Point mutations in a nanobody directed at a bacterial CULT domain

The target is a CULT domain-containing protein from a Deltaproteobacteria bacterium.

Target sequence: MLREDAQQAGGATRADADPVWRCASCGAEVARARDRIPLDGAATRAFVNPEGIEYVVAGFSEAAGCSEVSDPSPYWSWFPGCSWQVSLCRSCSAHLGWRFSGAARFYGLIVDRLTAP

Starting nanobody, numbered sequentially along the chain: QVQLVESGGGLVQAGGSLRLSCAASGRTLSTYDVGWFRQAQGKEREFVATILSPDGSTYYTNSVKGRFTISRDDATNTVYLQMNSLKPEDTAIYYCAAGEGYGYQGGVDAEEYSYWGQGTQVTVSS

Co-folded model of the target and the binder:
Amino acid sequence: MLREDAQQAGGATRADADPVWRCASCGAEVARARDRIPLDGAATRAFVNPEGIEYVVAGFSEAAGCSEVSDPSPYWSWFPGCSWQVSLCRSCSAHLGWRFSGAARFYGLIVDRLTAP
Amino acid sequence: QVQLVESGGGLVQAGGSLRLSCAASGRTLSTYDVGWFRQAQGKEREFVATILSPDGSTYYTNSVKGRFTISRDDATNTVYLQMNSLKPEDTAIYYCAAGEGYGYQGGVDAEEYSYWGQGTQVTVSS
């Protein structure tokens, strides 16, 4: 009798390997792909501050690899009804975005400071 | 246009303290976001602390939180960085920076700052 070849190992779907977004500076895990959420119905939102810096932001419901380093502030918040806190990479302190709270609770993370799964 | 001059750096043993000063001329700092950044040899410039113009909110990078304090004295047009419990890892050139951003989104990115001092060296020996 000839041997049978296994066509799939591990039992996981390719998406179920728990793909993660990582800090572009240090490679640490920041957020799971499964926690990605739309922002105002879009995959990303772009914001430009008065200094002309553009932040292209992706939404996440959770980002365990971030630490917040400020109190919540409503000042000039991009999302009505929400206060923001600066979120840094927990491992290397790179600025990754903001945690929003109030009317909604989510992370807005700067896409070009992350590595997509 | 604002000109910034840092002072107060030097050599200190681990566990020691230093206070850095950022004296401004040309314009008052009270209308600027003011930040401290540092650059260790062979590394990119990193955020240390900021004090925002609108409400005086302060933010600190993870590794200095609880040890460093940023403050502003409007009467002398000076921003300070009090550095306590210094570690060898704090060794770097420290830069003061000022930006006209009205505190948008935290003031933690160097690109938010248009005016920079020339830096002051802090060396922490073990």
């Amino acid at each position: 009798m000839l041997r049978e070849d296994a066509q799939q190992a591990g039992g996981a779907t390719r998406a179920d390997a728990d793909p993660v977004w990582r800090c572009a500076s240090c490679g640490a895990e920041v957020a799971r792909a499964r926690d990605r959420i739309p922002l105002d119905g879009a995959a990303t939102r772009a914001f430009v501050n008065p200094e002309g810096i553009e932040y292209v932001v992706a939404g996440f419901s959770e980002a365990a690899g971030c630490s917040e380093v400020s109190d919540p502030s409503p000042y000039w918040s991009w999302f009505p009804g929400c206060s923001w806190q600066v979120s840094l990479c927990r491992s290397c302190s790179a600025h990754l975005g903001w945690r929003f709270s109030g009317a909604a609770r989510f992370y807005g993370l700067i896409v070009d400071r992350l590595t997509a799964p | 246009q604002v000109q910034l001059v840092e002072s107060g750096g030097g050599l200190v043993q681990a566990g020691g303290s230093l206070r850095l000063s950022c004296a401004a001329s040309g314009r008052t700092l009270s209308t600027y976001d003011v930040g401290w950044f540092r650059q260790a040899q062979g590394k990119e410039r990193e955020f240390v602390a900021t004090i925002l113009s609108p409400d005086g909110s302060t933010y600190y990078t993870n590794s200095v939180k609880g040890r460093f304090t940023i403050s502003r004295d409007d009467a002398t047009n000076t921003v300070y960085l009090q550095m306590n419990s210094l570690k060898p890892e704090d060794t770097a050139i420290y830069y003061c920076a000022a930006g006209e951003g009205y505190g948008y989104q935290g003031g933690v990115d160097a690109e938010e700052y248009s005016y920079w001092g020339q830096g002051t060296q802090v060396t922490v020996s073990s």

All structures and changes in binding described here are computed predictions, not measurements.

Mutation of Q to W at position 105, in the binder's CDR3, produces predicted binding equivalent to that of the starting design. The glutamine lies against target W78 and W98 and hydrogen bonds to the backbone of target W76. Tryptophan preserves these interactions and also reaches target V48, N49 and Y55, but the added surface brings no evident benefit, and the mutation is not kept.

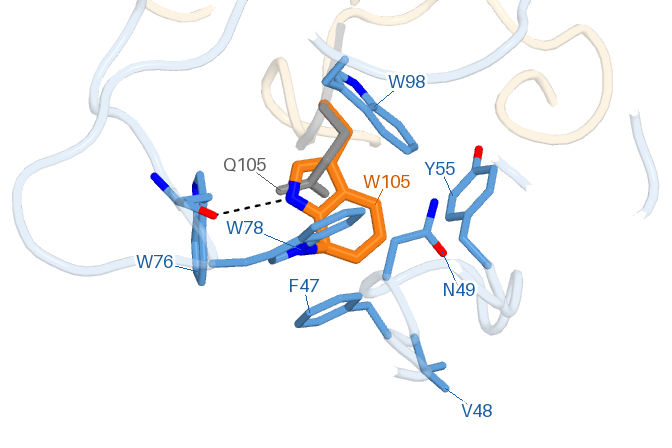
Q to W at position 105, with the old side chain in gray, the new one in orange and target residues, including Y55, W76, W78 and W98, in blue. Throughout, dashed lines are the polar contacts of just the one model drawn; only those that persist from model to model count as bonds in the text.

D to L at position 109, in CDR3, is flagged for a large predicted loss of affinity. The aspartate forms a salt bridge with target R113 and hydrogen bonds with target Y55 and H95. Leucine can make none of these bonds, which probably accounts for the loss, although the mutant cannot be placed reliably on the target. Aspartate stays.

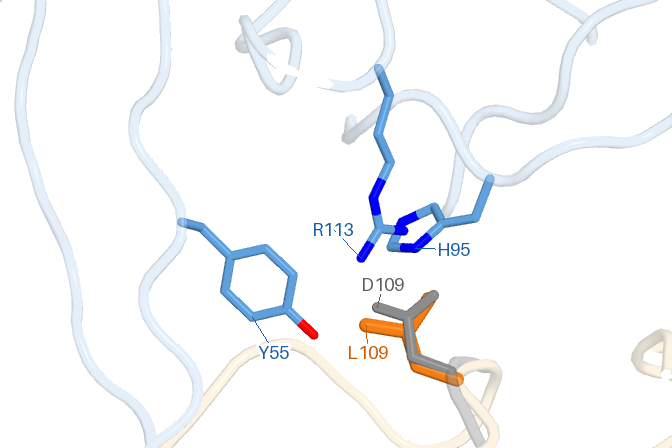
D to L at position 109, overlaid on the earlier pose beside target Y55, H95 and R113.

The mutant with Q to L at position 105 should bind the target more avidly than the starting design. Leucine gives up the glutamine's hydrogen bonds, settles among target P50, W76, W78, W84 and W98, and bonds through its backbone to target N49. Binder Y104 also gains contact with target W84, and binder E112 with target E51. An aliphatic side chain plausibly suits this tryptophan-lined pocket, though the neighboring adjustments may contribute. This mutant becomes the working design.

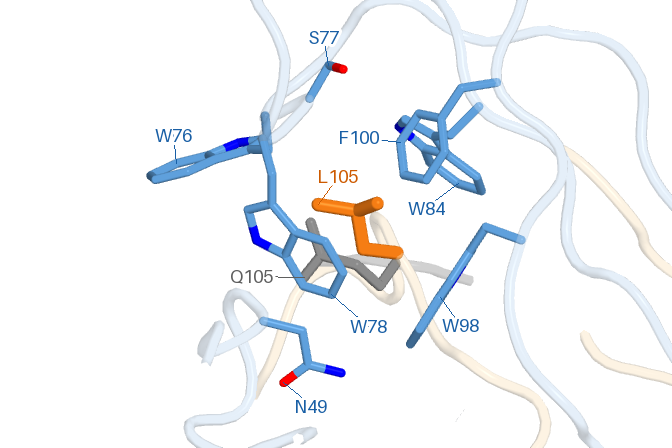
Q to L at position 105, among target N49, W76, W78, W84, W98 and F100.

Relative to the working design, E to D at position 112 in CDR3 produces looser predicted binding. Both side chains touch target E51, but the shorter aspartate holds its negative charge close to that residue's carboxylate. Binder L105 also loses its backbone hydrogen bond to target N49. Charge repulsion is a likely cost of this otherwise conservative mutation, and glutamate is retained.

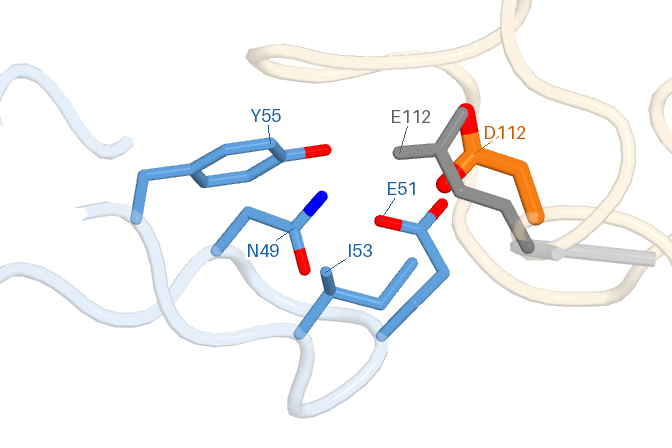
E to D at position 112, near target N49, E51, I53 and Y55.

For Y to S at position 104, in CDR3, the prediction is a loss of affinity. The tyrosine ring rests against target P50, Y75, W76 and W84, whereas serine only grazes the target. New contacts elsewhere, including binder Y102 against target W76, apparently do not make up for removing a broad ring from this largely aromatic surface. Tyrosine is kept.

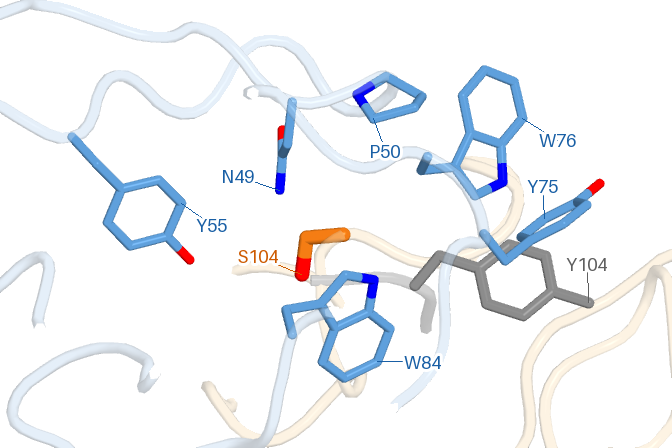
Y to S at position 104, with target N49, P50, Y55, Y75, W76 and W84.

The mutant carrying Y to V at position 59, in CDR2, is expected to bind more strongly than the working design. Tyrosine contacts target S70 and W84, while valine sits against target V69 and S70, suggesting that a compact aliphatic group fits this patch well. CDR3 contacts shift too: binder E100 and Y102 gain backbone hydrogen bonds to target E51 and W76, respectively, while binder Y104 leaves target Y75 and W84. The benefit may therefore not be purely local. The mutation is carried forward.

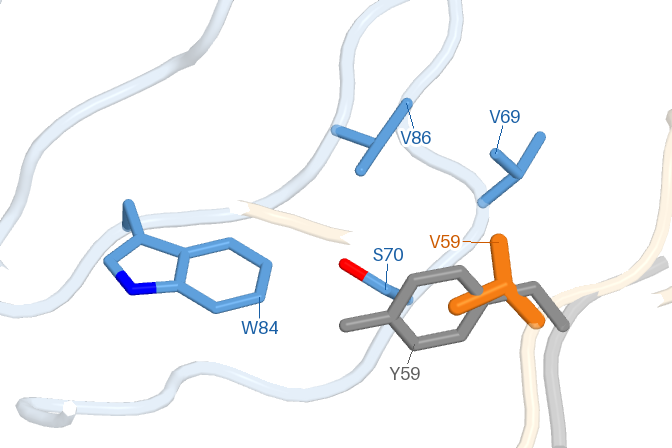
Y to V at position 59, beside target V69, S70, W84 and V86.

Changing Y to R at position 102, in CDR3, leaves modelled binding about equal to that of the working design. Either residue hydrogen bonds to target W76 through its own backbone. An interaction that does not involve the side chain would explain why a charged group can replace an aromatic one here. The working design is unchanged.

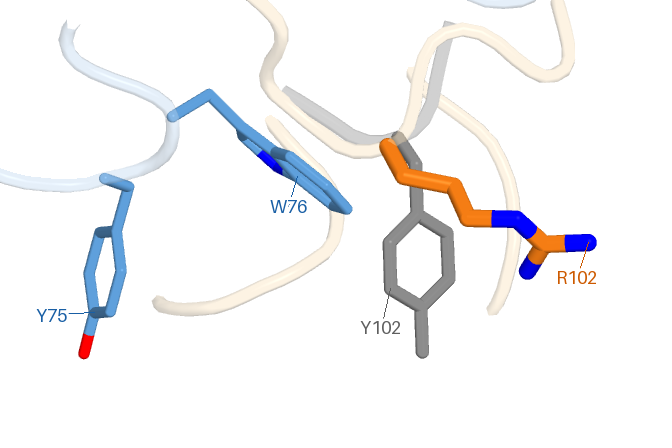
Y to R at position 102, near target Y75 and W76.

L to Q at position 105 is flagged as having little predicted effect on affinity. The restored glutamine gives up packing against target W76 and W84 but recovers its hydrogen bond to the W76 backbone. Elsewhere, binder D55 meets target Y75 and binder N62 bonds to target S93, while binder E112 loses a bond to target N49. Leucine's earlier advantage thus seems to depend on the rest of the binder, which now includes V59. Leucine remains in place.

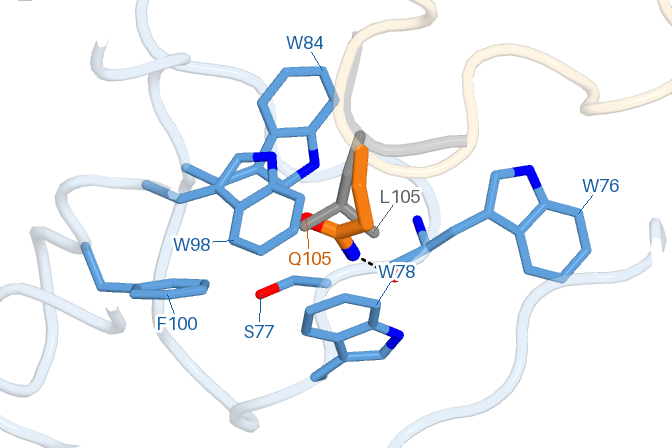
L to Q at position 105, among target W76, W78, W84, W98 and F100.

The mutant with G to Y at position 101, in CDR3, should bind much as the working design does. Glycine makes only glancing contact with target P50 and E51, and tyrosine packs against both. However, binder E100 and Y102 lose their backbone hydrogen bonds to the target, so gains and losses may cancel. The mutation is set aside.

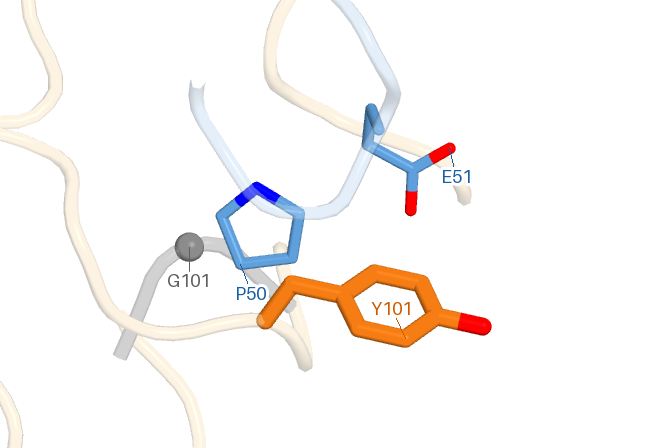
G to Y at position 101, beside target P50 and E51.

Compared with the working design, V to H at position 108 in CDR3 produces far looser predicted binding. Valine nestles against target V86 and H95. No dependable pose emerges for the mutant, so its contacts are unknown, but the larger, more polar imidazole may not fit a space suited to a small hydrophobic group. Valine is retained.

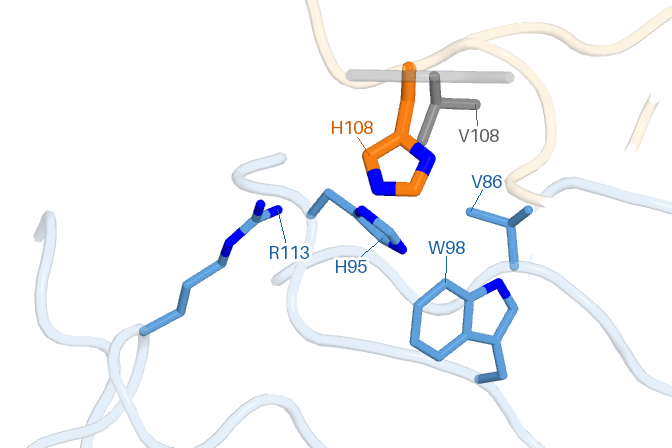
V to H at position 108, overlaid on the earlier pose with target V86, H95, W98 and R113.

For G to T at position 103, in CDR3, the prediction is essentially unchanged affinity. Glycine only brushes target Y75, W76 and W84, and threonine finds no consistent partner. Binder E100 and Y102 lose their backbone hydrogen bonds to the target, while binder N62 gains a bond to target S93. The added side chain appears to contribute little, and glycine stays.

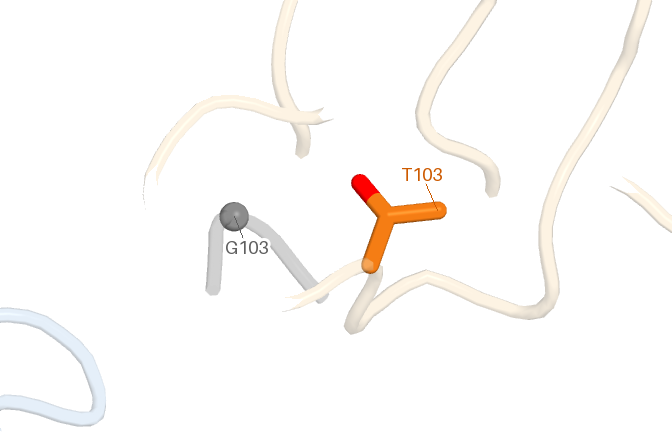
G to T at position 103, with the old binder overlaid on the new pose and no target residue near enough to draw.

The mutant bearing G to H at position 101 is expected to bind about as well as the working design. Histidine leans on target E51, which glycine scarcely reaches. Binder E100 loses its backbone hydrogen bond to that glutamate but also escapes its like charge. As with tyrosine, a ring is accommodated here without net benefit, and it is not adopted.

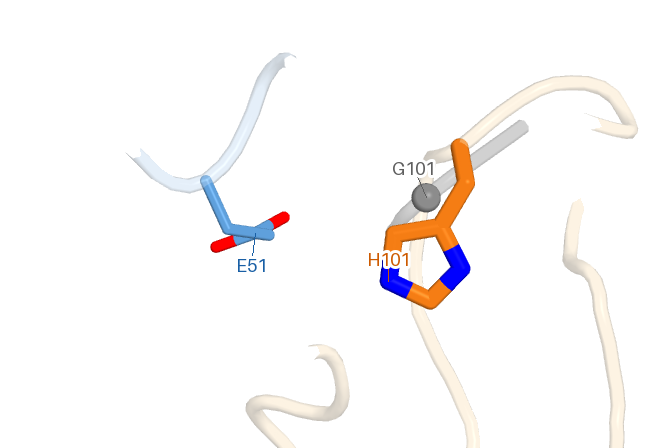
G to H at position 101, next to target E51.

Mutation of P to V at position 54, in CDR2, produces tighter predicted binding than that of the working design. Both residues lie against target Y75, and the differences appear elsewhere. Binder D55 now also meets target Y75, binder N62 bonds to target S93, and binder Y104 reaches target E51. Binder E100 and Y102 lose their backbone bonds to the target, and E100 no longer sits near the charge of target E51. Replacing the rigid proline with a small hydrophobic residue may let the loop settle more favorably. This mutant becomes the working design.

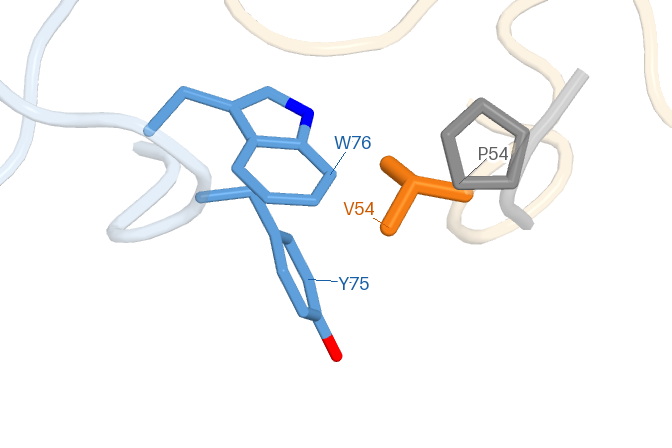
P to V at position 54, beside target Y75 and W76.

L to V at position 105 is flagged for a large drop in predicted affinity. In the working design, leucine touches target W76, W78, W84, W98 and F100. Valine keeps the backbone hydrogen bond to target W98 but falls short of W76 and F100. Since glutamine and tryptophan both engage target W76 and are tolerated, reach into the pocket seems to matter more than hydrophobicity alone. Leucine is kept.

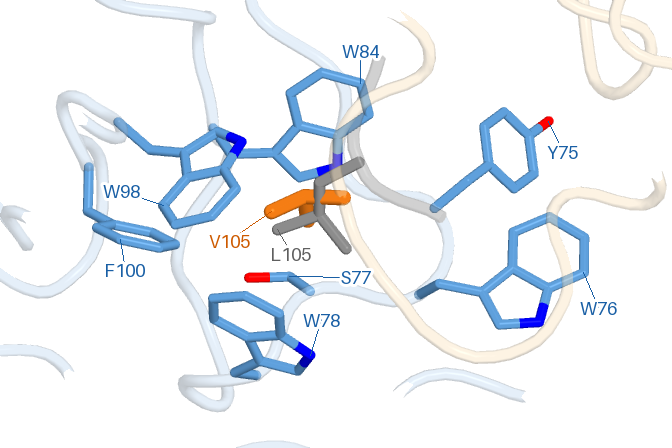
L to V at position 105, among target W76, W78, W84, W98 and F100.

The mutant with V to F at position 54 should bind less avidly than the working design. Phenylalanine still contacts target Y75, but in CDR3 binder Y104 trades target E51 for W78, and binder E111 loses a salt bridge with target R113. The bulkier ring may alter how the whole nanobody sits, with a cost paid far from the mutation. Valine stays.

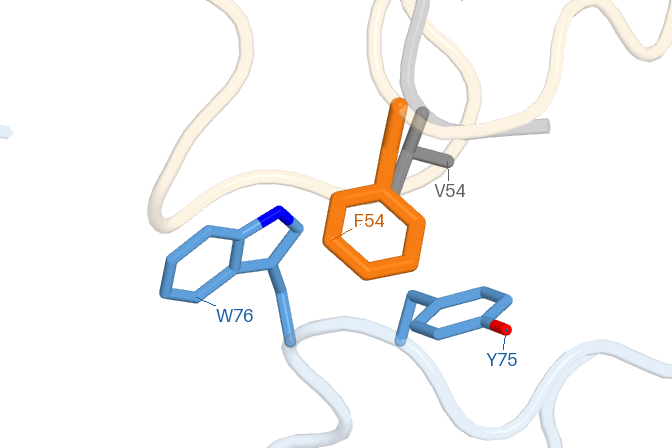
V to F at position 54, near target Y75 and W76.

Against the working design, V to D at position 54 produces looser modelled binding. Aspartate touches target Y75 as valine does, so the contacts alone do not explain the result. One possibility is that a carboxylate pays a desolvation penalty beside the aromatic ring. The mutation is not carried forward.

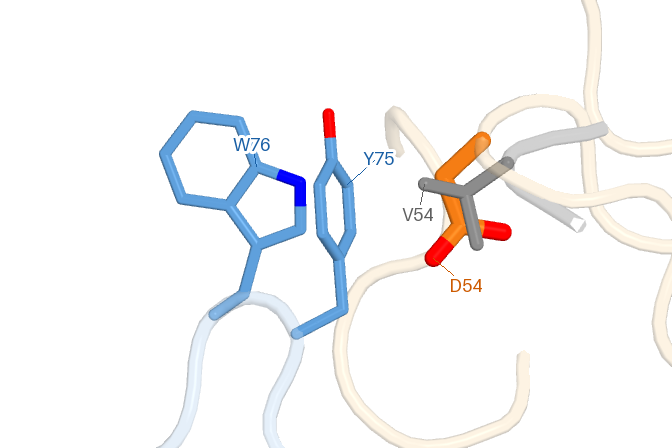
V to D at position 54, with target Y75 and W76.

For V to I at position 59, the prediction is no appreciable change in affinity. Isoleucine keeps the contacts with target V69 and S70, though not the one with V86. The patch appears to accept either beta-branched aliphatic residue, with nothing gained from the extra carbon, and valine is retained.

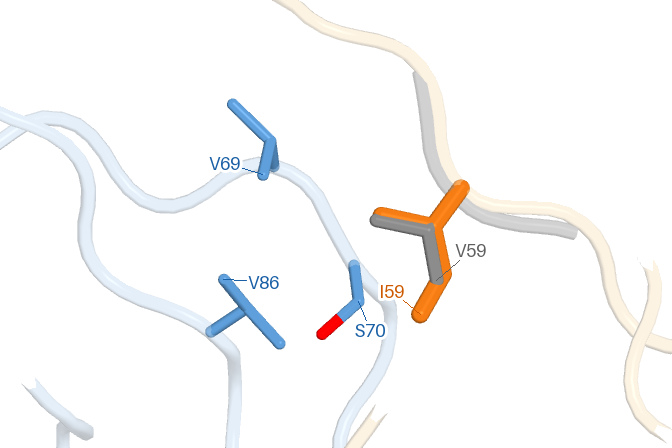
V to I at position 59, beside target V69, S70 and V86.

The mutant carrying D to L at position 55, in CDR2, is expected to bind far more weakly than the working design. Both side chains rest on target Y75, and the only contact lost is between binder Y104 and target E51, which hardly explains so large an effect. Aspartate often stabilizes turns and may support the shape of this loop. It is left in place.

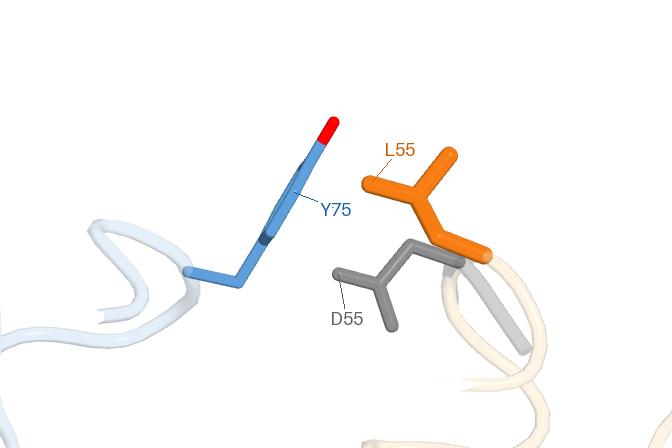
D to L at position 55, next to target Y75.

The best design overall combines P to V at position 54, Y to V at position 59 and Q to L at position 105. It is predicted to bind far better than the starting nanobody, and its interface is modelled with confidence.

Final sequence: QVQLVESGGGLVQAGGSLRLSCAASGRTLSTYDVGWFRQAQGKEREFVATILSVDGSTVYTNSVKGRFTISRDDATNTVYLQMNSLKPEDTAIYYCAAGEGYGYLGGVDAEEYSYWGQGTQVTVSS

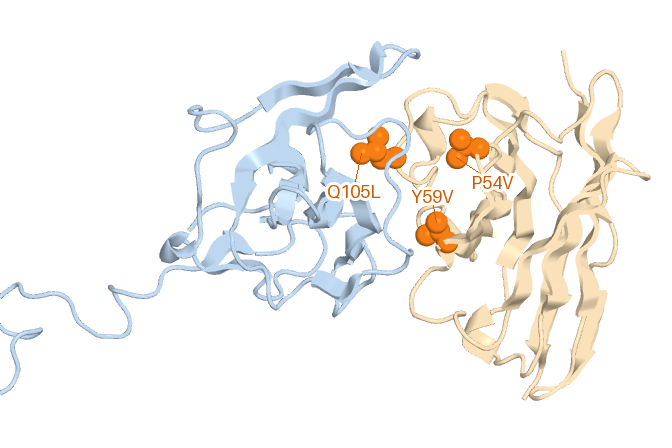
The whole final complex, with the target in pale blue, the binder in pale orange and the side chains that differ from the start as orange spheres.

The predictions favor a binder whose CDR3 reaches well into the pocket formed by target W76, W78, W84, W98 and F100. Leucine at binder position 105 does this, glutamine matches it once V59 is present, and valine appears too short. Around the pocket, they favor a broad ring at binder position 104 against target P50, a small hydrophobic residue at 108 against target V86 and H95, and an aspartate at 109 to engage target Y55, H95 and R113. Binder E111 and E112 extend this polar network while lying against target I53, and binder framework residue N62 bonds to target S67 and S93.

In CDR2, the predictions favor valine at position 54 and aspartate at 55 beside target Y75, and valine or isoleucine at 59 against target V69 and S70. Binder positions 101 to 103 accept the mutations tried but gain nothing from them. The binder changes predicted to be most costly are leucine at 55 or 109, valine at 105 and histidine at 108. Phenylalanine or aspartate at 54, serine at 104, and an aspartate at 112 that brings its charge close to target E51 are also best avoided.